# Mutating a minibinder against a spider metalloendopeptidase

The target was a metalloendopeptidase from Araneidae, or possibly one domain of it.

Target sequence: MVQKWCLGVRGRIVVALAALELARNTCVRLVQRTNETDYVSLFRGDGCYSMVGRMGGEQKLSLASGGCDQVGIVIHEFMHALGFWHEQSRVDRDDYVTIRWGNIQRGTENNFQKYNTYIQQTLEEEYDYASLLHYSRRAFSRNSLPTVEPKNFVGNFIIGQRLALSPTDIRKINKLYNCTQYL

Starting minibinder: MRIYIDFGEDYDEFLRRLRRRLSDDDEFNEILSLFRAQGLIDSDDDDDDEERRERLRARIISAFSNLFQ

Predicted structure:
Amino acid sequence: MVQKWCLGVRGRIVVALAALELARNTCVRLVQRTNETDYVSLFRGDGCYSMVGRMGGEQKLSLASGGCDQVGIVIHEFMHALGFWHEQSRVDRDDYVTIRWGNIQRGTENNFQKYNTYIQQTLEEEYDYASLLHYSRRAFSRNSLPTVEPKNFVGNFIIGQRLALSPTDIRKINKLYNCTQYL
Amino acid sequence: MRIYIDFGEDYDEFLRRLRRRLSDDDEFNEILSLFRAQGLIDSDDDDDDEERRERLRARIISAFSNLFQ
């Protein structure tokens, strides 16, 4: 049984604002599904998450009540759907951040694994502390101490931002999807 | 690039609910703060001028009426 009222008015507004931000900066367009076989189904699950890349068929994107109704968080999840992994999973991440393994909640260490360039495309862009896809300093912390510490002092104030697409996020999207009028 | 979205609900019903929410001053102010945070409305727009508030309501409804087409 499908519940037609999962997101509520606030959730729909936040998704619409994410769609406008993507449309303002990229050639990505969120479009109302009618009968397309491949689509993103928005729902209220446990947490904010999305599959990475086009899966074929229905793929779910979860926006939990109370925590995920923020424009930057919604864009973050759609960036996953567009094929982007977390920034600190880059093979070169250890040049830019220190992972404090002792502070990570037990059983969640896999969230800090690296992906090779075949899986995570850097698109010839430098490491971006300001990416919407970068973890915050205390992501998955078991003791409120940092789990991710930038090696750049300014990075301590930037990582984990969920306000807007960074300039690098925009370039990566536009490179991957060949949005030439936006490059 | 198009991403097709299933919201699980009727979009016309959403627009009707949105109009109702915009008629409440507290909810309207919350929606305005979301738009300001995204750079869609200047922070200097005068919220206490009822004519400007009505124009902002109309702009919001129009934006959503055309979105996802």

Every structure and binding change you will meet here came from a computational prediction, and none was observed in an experiment.

## p.Glu9Gln, p.Gly39Tyr and p.Phe64Tyr

We begin with p.Glu9Gln, p.Gly39Tyr and p.Phe64Tyr, together predicted to diminish binding. Originally, the binder's loop residue Glu9 formed a salt bridge with target Arg12, Gly39 had no stable partner, and Phe64 lay against target Ile13 and Ala16. This variant could not be placed reliably, so blaming the lost charge or the added hydroxyl groups would be guesswork. The starting sequence remained the working design.

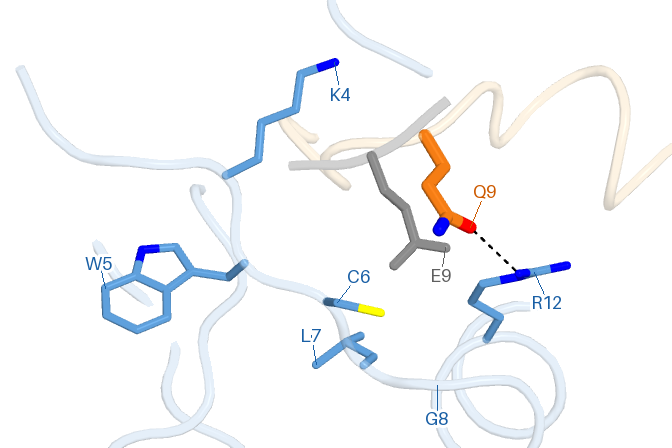
Binder p.Glu9Gln near target Cys6, Leu7 and Arg12, with the old side chain gray, the new one orange and target residues blue. Each close-up shows one of several predicted models, with close polar atoms joined by dashes; only those that persist from model to model count as bonds in the text.

## p.Ile3Met, p.Ile5Leu and p.Gln38Arg

The variant with p.Ile3Met, p.Ile5Leu and p.Gln38Arg was predicted to bind better and became the working design. In the binder's strand, Met3 traded target Val28 for Ala81, while Leu5 let go of target Leu42; both kept their backbone hydrogen bonds. On the second helix, position 38 lost a backbone hydrogen bond to target Arg24, but its new arginine formed a salt bridge with target Glu21 and a hydrogen bond to the backbone of Leu163. That charge pairing is an attractive explanation, though it was never tested alone.

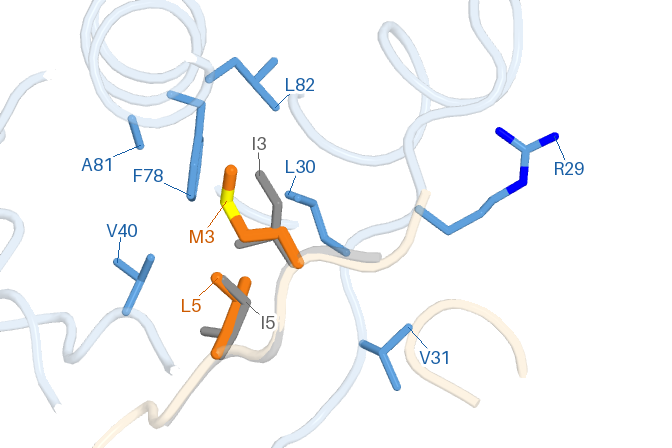
Binder p.Ile3Met and p.Ile5Leu among target Leu30, Val40, Phe78, Ala81 and Leu82.

## p.Met3Ile, p.Tyr4His and p.Phe7Val

Combining p.Met3Ile, p.Tyr4His and p.Phe7Val was disfavored by the calculation. Ile3 no longer reached target Ala81, His4 lost target Tyr39, and Val7 gave up target Leu7, Val15 and Gln32. The binder's Phe68 also lost its grip on target Val15 and its backbone bond to Gln32. Shorter side chains probably left this surface less well covered, and the variant was dropped.

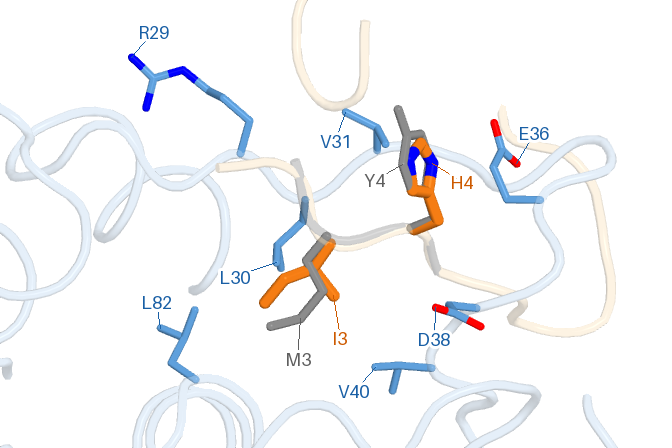
Binder p.Met3Ile and p.Tyr4His with target Leu30, Val31, Glu36 and Leu82.

## p.Met3Phe, p.Tyr4Trp and p.Leu18Ile

Next came p.Met3Phe, p.Tyr4Trp and p.Leu18Ile, predicted to be strongly deleterious. The binder's Met3 had nestled among target Leu30, Phe78 and Leu82, Tyr4 had rested against target Val31 and Tyr39, and Leu18 had only grazed target Val9 and Ile13. Bigger rings might have crowded the paired strands, but no trustworthy complex emerged to check that idea. None was kept.

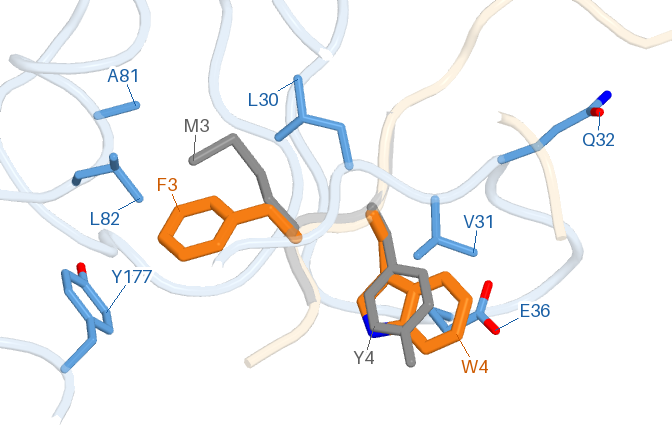
Binder p.Met3Phe and p.Tyr4Trp near target Leu30, Val31, Glu36 and Leu82.

## p.Arg2Tyr, p.Tyr4Phe and p.Leu34Ser

With p.Arg2Tyr, p.Tyr4Phe and p.Leu34Ser, the design was predicted to bind worse, so these were set aside. In the strand, Tyr2 added contact with target Arg29, and Phe4 kept all the tyrosine's partners. On the second helix, Ser34 lost the leucine's contact with target Arg10 and merely brushed Leu17, while binder Phe68 left target Ala19. The small, polar serine is a plausible but unproven culprit.

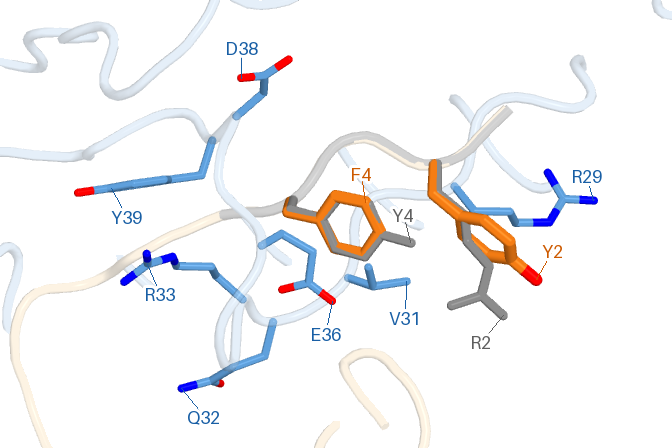
Binder p.Tyr4Phe and p.Arg2Tyr beside target Arg29, Val31, Arg33 and Tyr39.

## p.Leu5Tyr, p.Leu18Lys and p.Phe64Trp

The mutations p.Leu5Tyr, p.Leu18Lys and p.Phe64Trp were predicted to destabilize the complex severely and were discarded. Binder Leu5 had occupied a greasy site formed by target Leu30, Val40 and Phe78, a potentially awkward home for tyrosine's bulk and hydroxyl. The other changes put a charge near target Ile13 and a larger ring beside target Ala16. With the binding geometry uncertain, the cause stayed open.

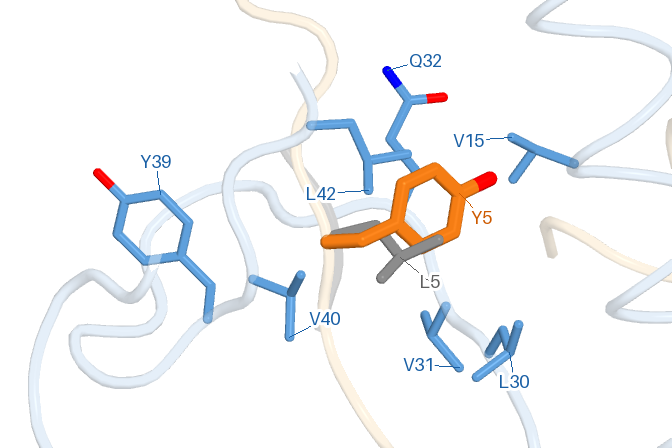
Binder p.Leu5Tyr near target Val15, Leu30, Val40 and Leu42.

## p.Met1Gln

On its own, p.Met1Gln was predicted to be neutral. Glutamine at the binder's tip lost contact with target Tyr177 and the backbone bond to Cys27, although it still touched Cys27 and bonded to the backbone of Arg29. This end of the strand apparently tolerated a polar residue. Met1 stayed.

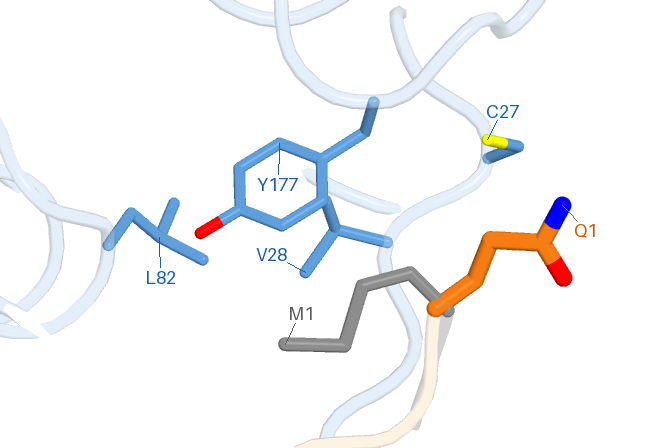
Binder p.Met1Gln with target Cys27, Val28, Leu82 and Tyr177.

## p.Arg21Tyr, p.Glu30Asp and p.Phe64Met

Together, p.Arg21Tyr, p.Glu30Asp and p.Phe64Met were predicted to boost binding greatly, giving a new working design. Yet each position, one on each binder helix, kept its target partners: Tyr21 met Val9, Asp30 paired with Arg10, and Met64 touched Ile13 and Ala16. Binder Arg17 gained target Val2, but it had also done so in the neutral p.Met1Gln variant. The contacts therefore did not explain the gain. Perhaps tyrosine or the flexible methionine suited these hydrophobic partners better.

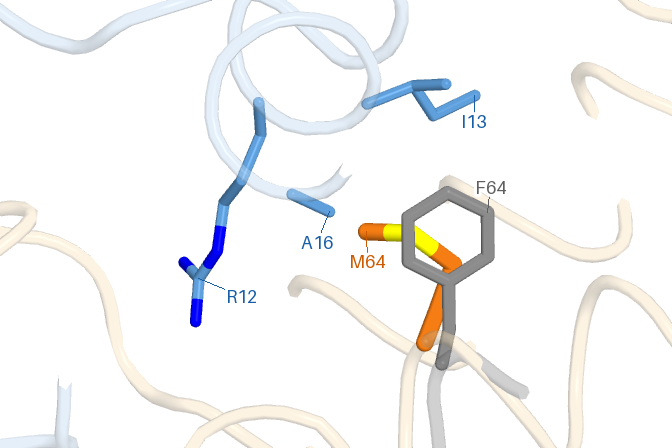
Binder p.Phe64Met beside target Arg12, Ile13 and Ala16.

## p.Leu34Phe

The single mutation p.Leu34Phe was predicted to diminish binding. Leucine on the binder's second helix had touched target Arg10 and Leu17; phenylalanine kept both and added Val14. More contact was no guarantee of a better prediction. Perhaps the rigid ring fitted less comfortably between the helices, and Leu34 was retained.

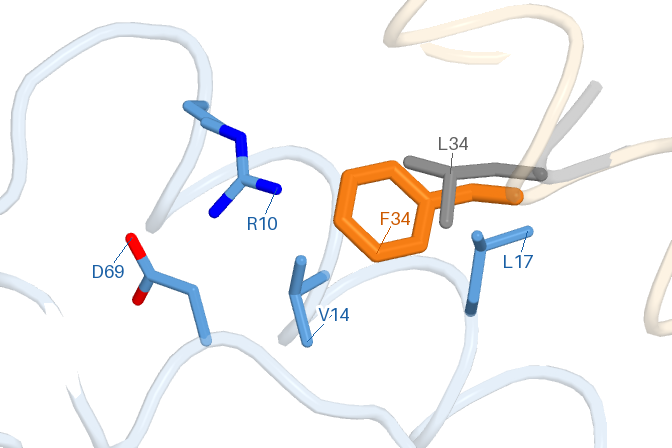
Binder p.Leu34Phe with target Arg10, Val14 and Leu17.

## p.Arg2Val

For p.Arg2Val, the calculation predicted essentially unchanged binding. Valine touched target Val31 just as arginine had, suggesting that this position on the binder's strand needed neither length nor charge. The working design kept Arg2.

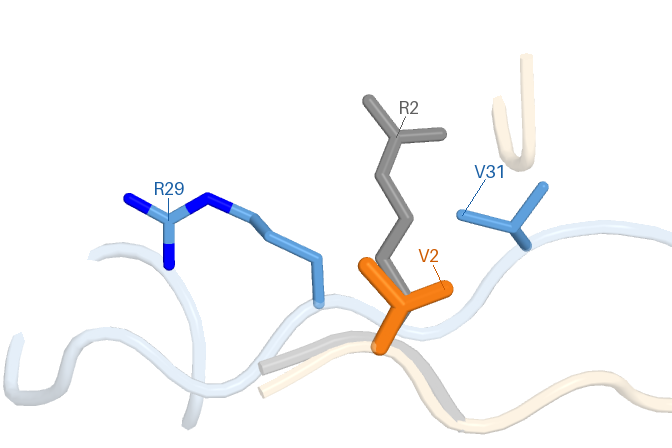
Binder p.Arg2Val next to target Arg29 and Val31.

## p.Asp6Lys, p.Leu18Phe and p.Phe68Leu

The combination of p.Asp6Lys, p.Leu18Phe and p.Phe68Leu was heavily disfavored by the calculation and went no further. Lys6 preserved the strand pairing, and Phe18 added target Val9. But look at binder position 68. Phenylalanine had touched target Val15, Ala16, Ala19, Leu30, Val31 and Gln32, with a backbone bond to Gln32, whereas leucine held only Ala16. The salt bridge from binder Glu9 to target Arg12 also vanished. Losing the aromatic anchor seems the likeliest cause, though it was not isolated.

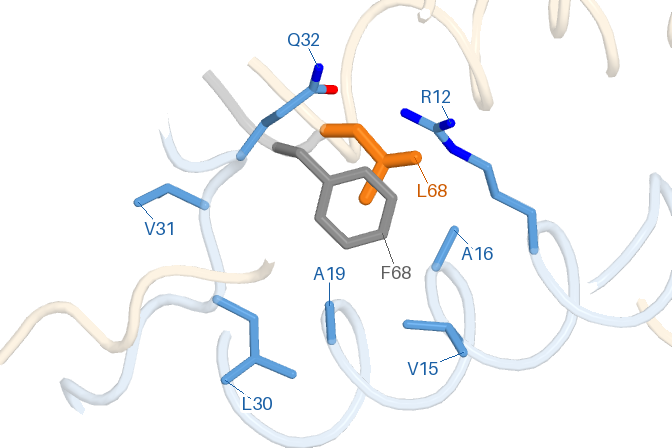
Binder p.Phe68Leu among target Val15, Ala16, Ala19, Leu30 and Gln32.

## p.Ala63Phe

Introducing p.Ala63Phe was predicted to stabilize the complex, and it joined the working design. Alanine on the binder's third helix had made no lasting contact, while phenylalanine reached target Ala16, Leu17 and Leu20. Elsewhere, binder Phe35 gained target Ile13 and binder Phe68 lost target Ala19. Here the credit belongs to one mutation, which most likely worked by covering an underused hydrophobic patch.

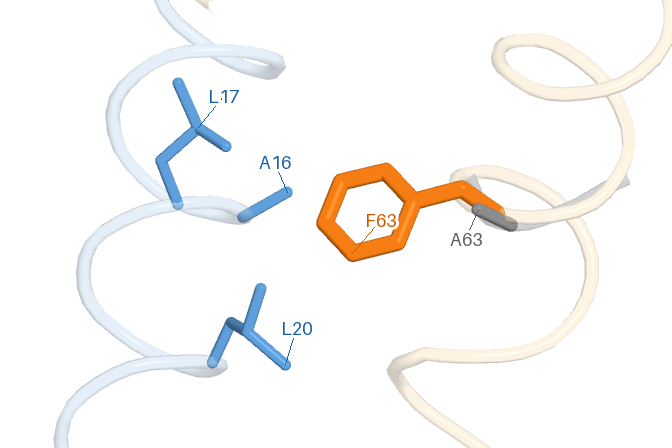
Binder p.Ala63Phe beside target Ala16, Leu17 and Leu20.

## p.Phe7Tyr, p.Ile31Met and p.Phe68Trp

A variant carrying p.Phe7Tyr, p.Ile31Met and p.Phe68Trp was predicted to bind worse and was not adopted. Tyr7 added target Gln32, and Met31 added target Arg10. Trp68, however, touched only target Gln32, having lost the backbone bond and the phenylalanine's hydrophobic partners. Taken with the leucine variant, this hinted at a site that suited phenylalanine's particular shape.

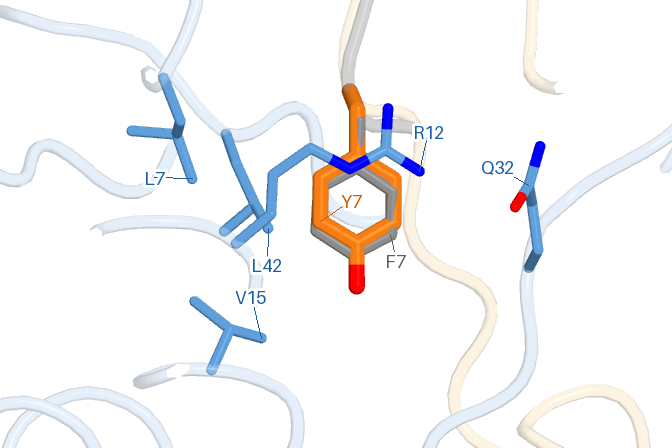
Binder p.Phe7Tyr with target Leu7, Arg12, Val15, Gln32 and Leu42.

## p.Asp6Glu

The mutation p.Asp6Glu was predicted to be neutral. The longer acid formed a new salt bridge with target Arg33, while keeping contact with Tyr39 and the backbone bonds to Val40 and Leu42. Ion pairs compete with water, which may be why this one brought no clear benefit. Asp6 remained in the binder.

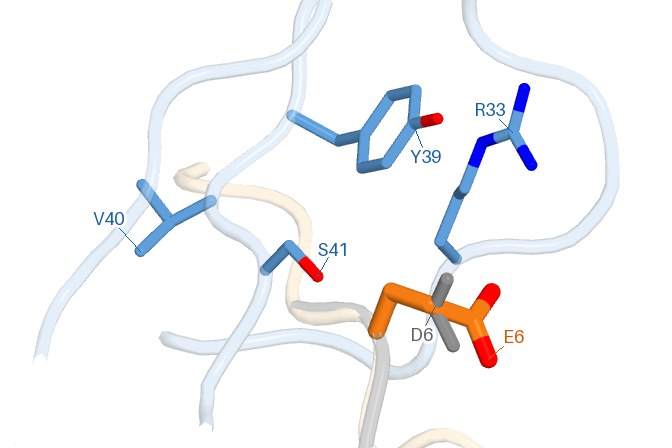
Binder p.Asp6Glu near target Arg33, Tyr39 and Val40.

## p.Leu40Ala, p.Arg52Asn and p.Ser62Asp

Taken together, p.Leu40Ala, p.Arg52Asn and p.Ser62Asp were neither favored nor disfavored by the calculation. Shortening the binder's loop residue 40 weakened its contact with target Leu20, while the backbones of binder Arg38 and Gly39 gained hydrogen bonds to target Arg24, perhaps in compensation. Positions 52 and 62, on the third helix, had no consistent target partner before or after. The working design stood.

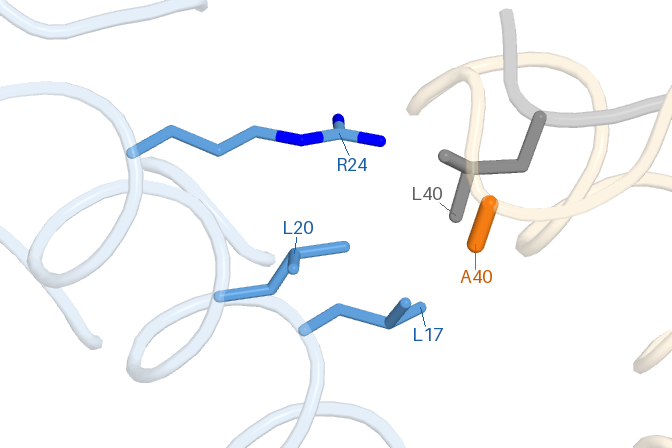
Binder p.Leu40Ala near target Leu17, Leu20 and Arg24.

## p.Gly8Leu, p.Asp30Trp and p.Phe63Ile

The set p.Gly8Leu, p.Asp30Trp and p.Phe63Ile was predicted to diminish binding sharply and was rejected. Leu8 found target Trp5. Trp30 touched target Arg10 but could not form a salt bridge, a role that binder Glu27 took up. Ile63 only skimmed target Leu20, abandoning Ala16 and Leu17. Uncovering that patch probably contributed, although replacing the loop glycine or the acid could also have been costly.

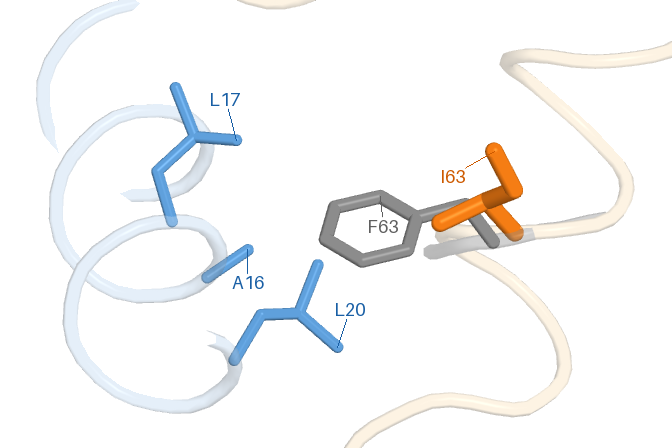
Binder p.Phe63Ile beside target Ala16, Leu17 and Leu20.

## p.Arg2Glu, p.Glu9Lys and p.Leu18Lys

With p.Arg2Glu, p.Glu9Lys and p.Leu18Lys, the design was predicted to bind much worse, and none was carried forward. Glu2 still touched target Val31, and Lys18 lay against target Val9. Lys9 lost the salt bridge to target Arg12 and met Cys6 instead. Binder Phe35 and Phe68 also shed contacts. New positive charges near the target's arginine-bearing helix may have been unwelcome.

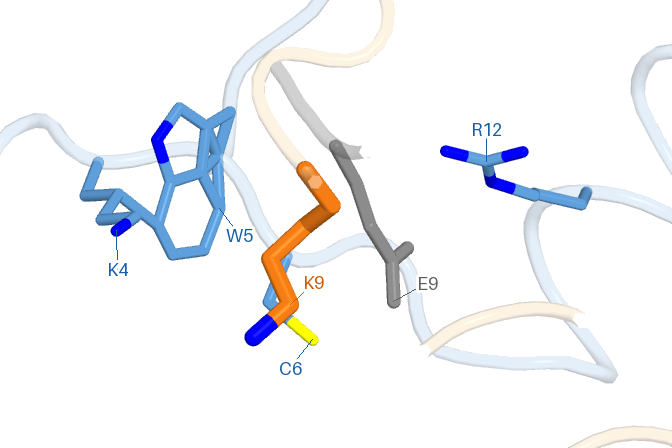
Binder p.Glu9Lys near target Lys4, Trp5, Cys6 and Arg12.

## p.Asp30Glu

Restoring glutamate through p.Asp30Glu was predicted to leave binding about the same, so Asp30 stayed. Either acid formed a salt bridge with target Arg10, and glutamate's extra nonpolar contact there brought no clear advantage. This suggested that the earlier large predicted gain owed more to binder Tyr21, Met64 or both.

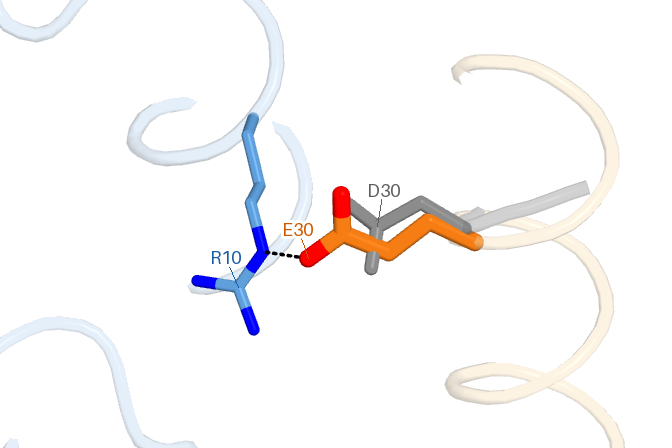
Binder p.Asp30Glu with target Arg10.

## The design and its target

The best design overall was the one completed by p.Ala63Phe, which also carried p.Ile3Met, p.Ile5Leu, p.Arg21Tyr, p.Glu30Asp, p.Gln38Arg and p.Phe64Met. It was predicted to bind far better than the start, with a confidently modelled interface.

Final minibinder: MRMYLDFGEDYDEFLRRLRRYLSDDDEFNDILSLFRARGLIDSDDDDDDEERRERLRARIISFMSNLFQ

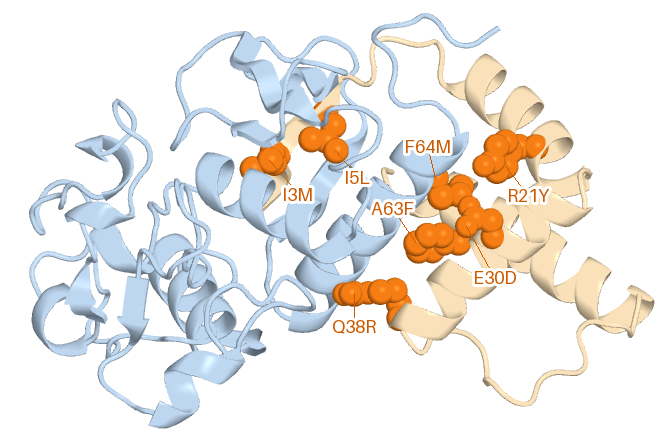
The final complex, with the target pale blue, the binder pale orange and side chains that differ from the start as orange spheres.

So what did this target want? The predictions favored a binder strand, residues 1 to 6, hydrogen bonded to the target's backbone around Arg29 to Arg33 and at Val40 and Leu42. Methionine at binder position 3 and leucine at 5 faced the hydrophobic site around target Leu30 and Phe78, with the aromatic Tyr4 and Phe7 alongside. Binder positions 1, 2 and 6 tolerated the individual substitutions tried.

Along the target's helix from Val9 to Leu20, the predictions favored well-fitted hydrophobic cover. Phenylalanine at binder position 63 had the clearest support, and leucine was preferred to phenylalanine at 34. Tyr21, Met64 and Phe68 were supported only by combined changes. Around this cover, the favored design offered complementary charges: acids at binder positions 9 and 30 for target Arg12 and Arg10, and arginine at 38 for target Glu21.

The predictions argued against variants that put aromatic rings at binder positions 3 or 5, removed the acid at 9, placed lysine at 18, shrank Phe63 or replaced Phe68, though each of those changes came with others. An added contact alone was no assurance of better predicted binding.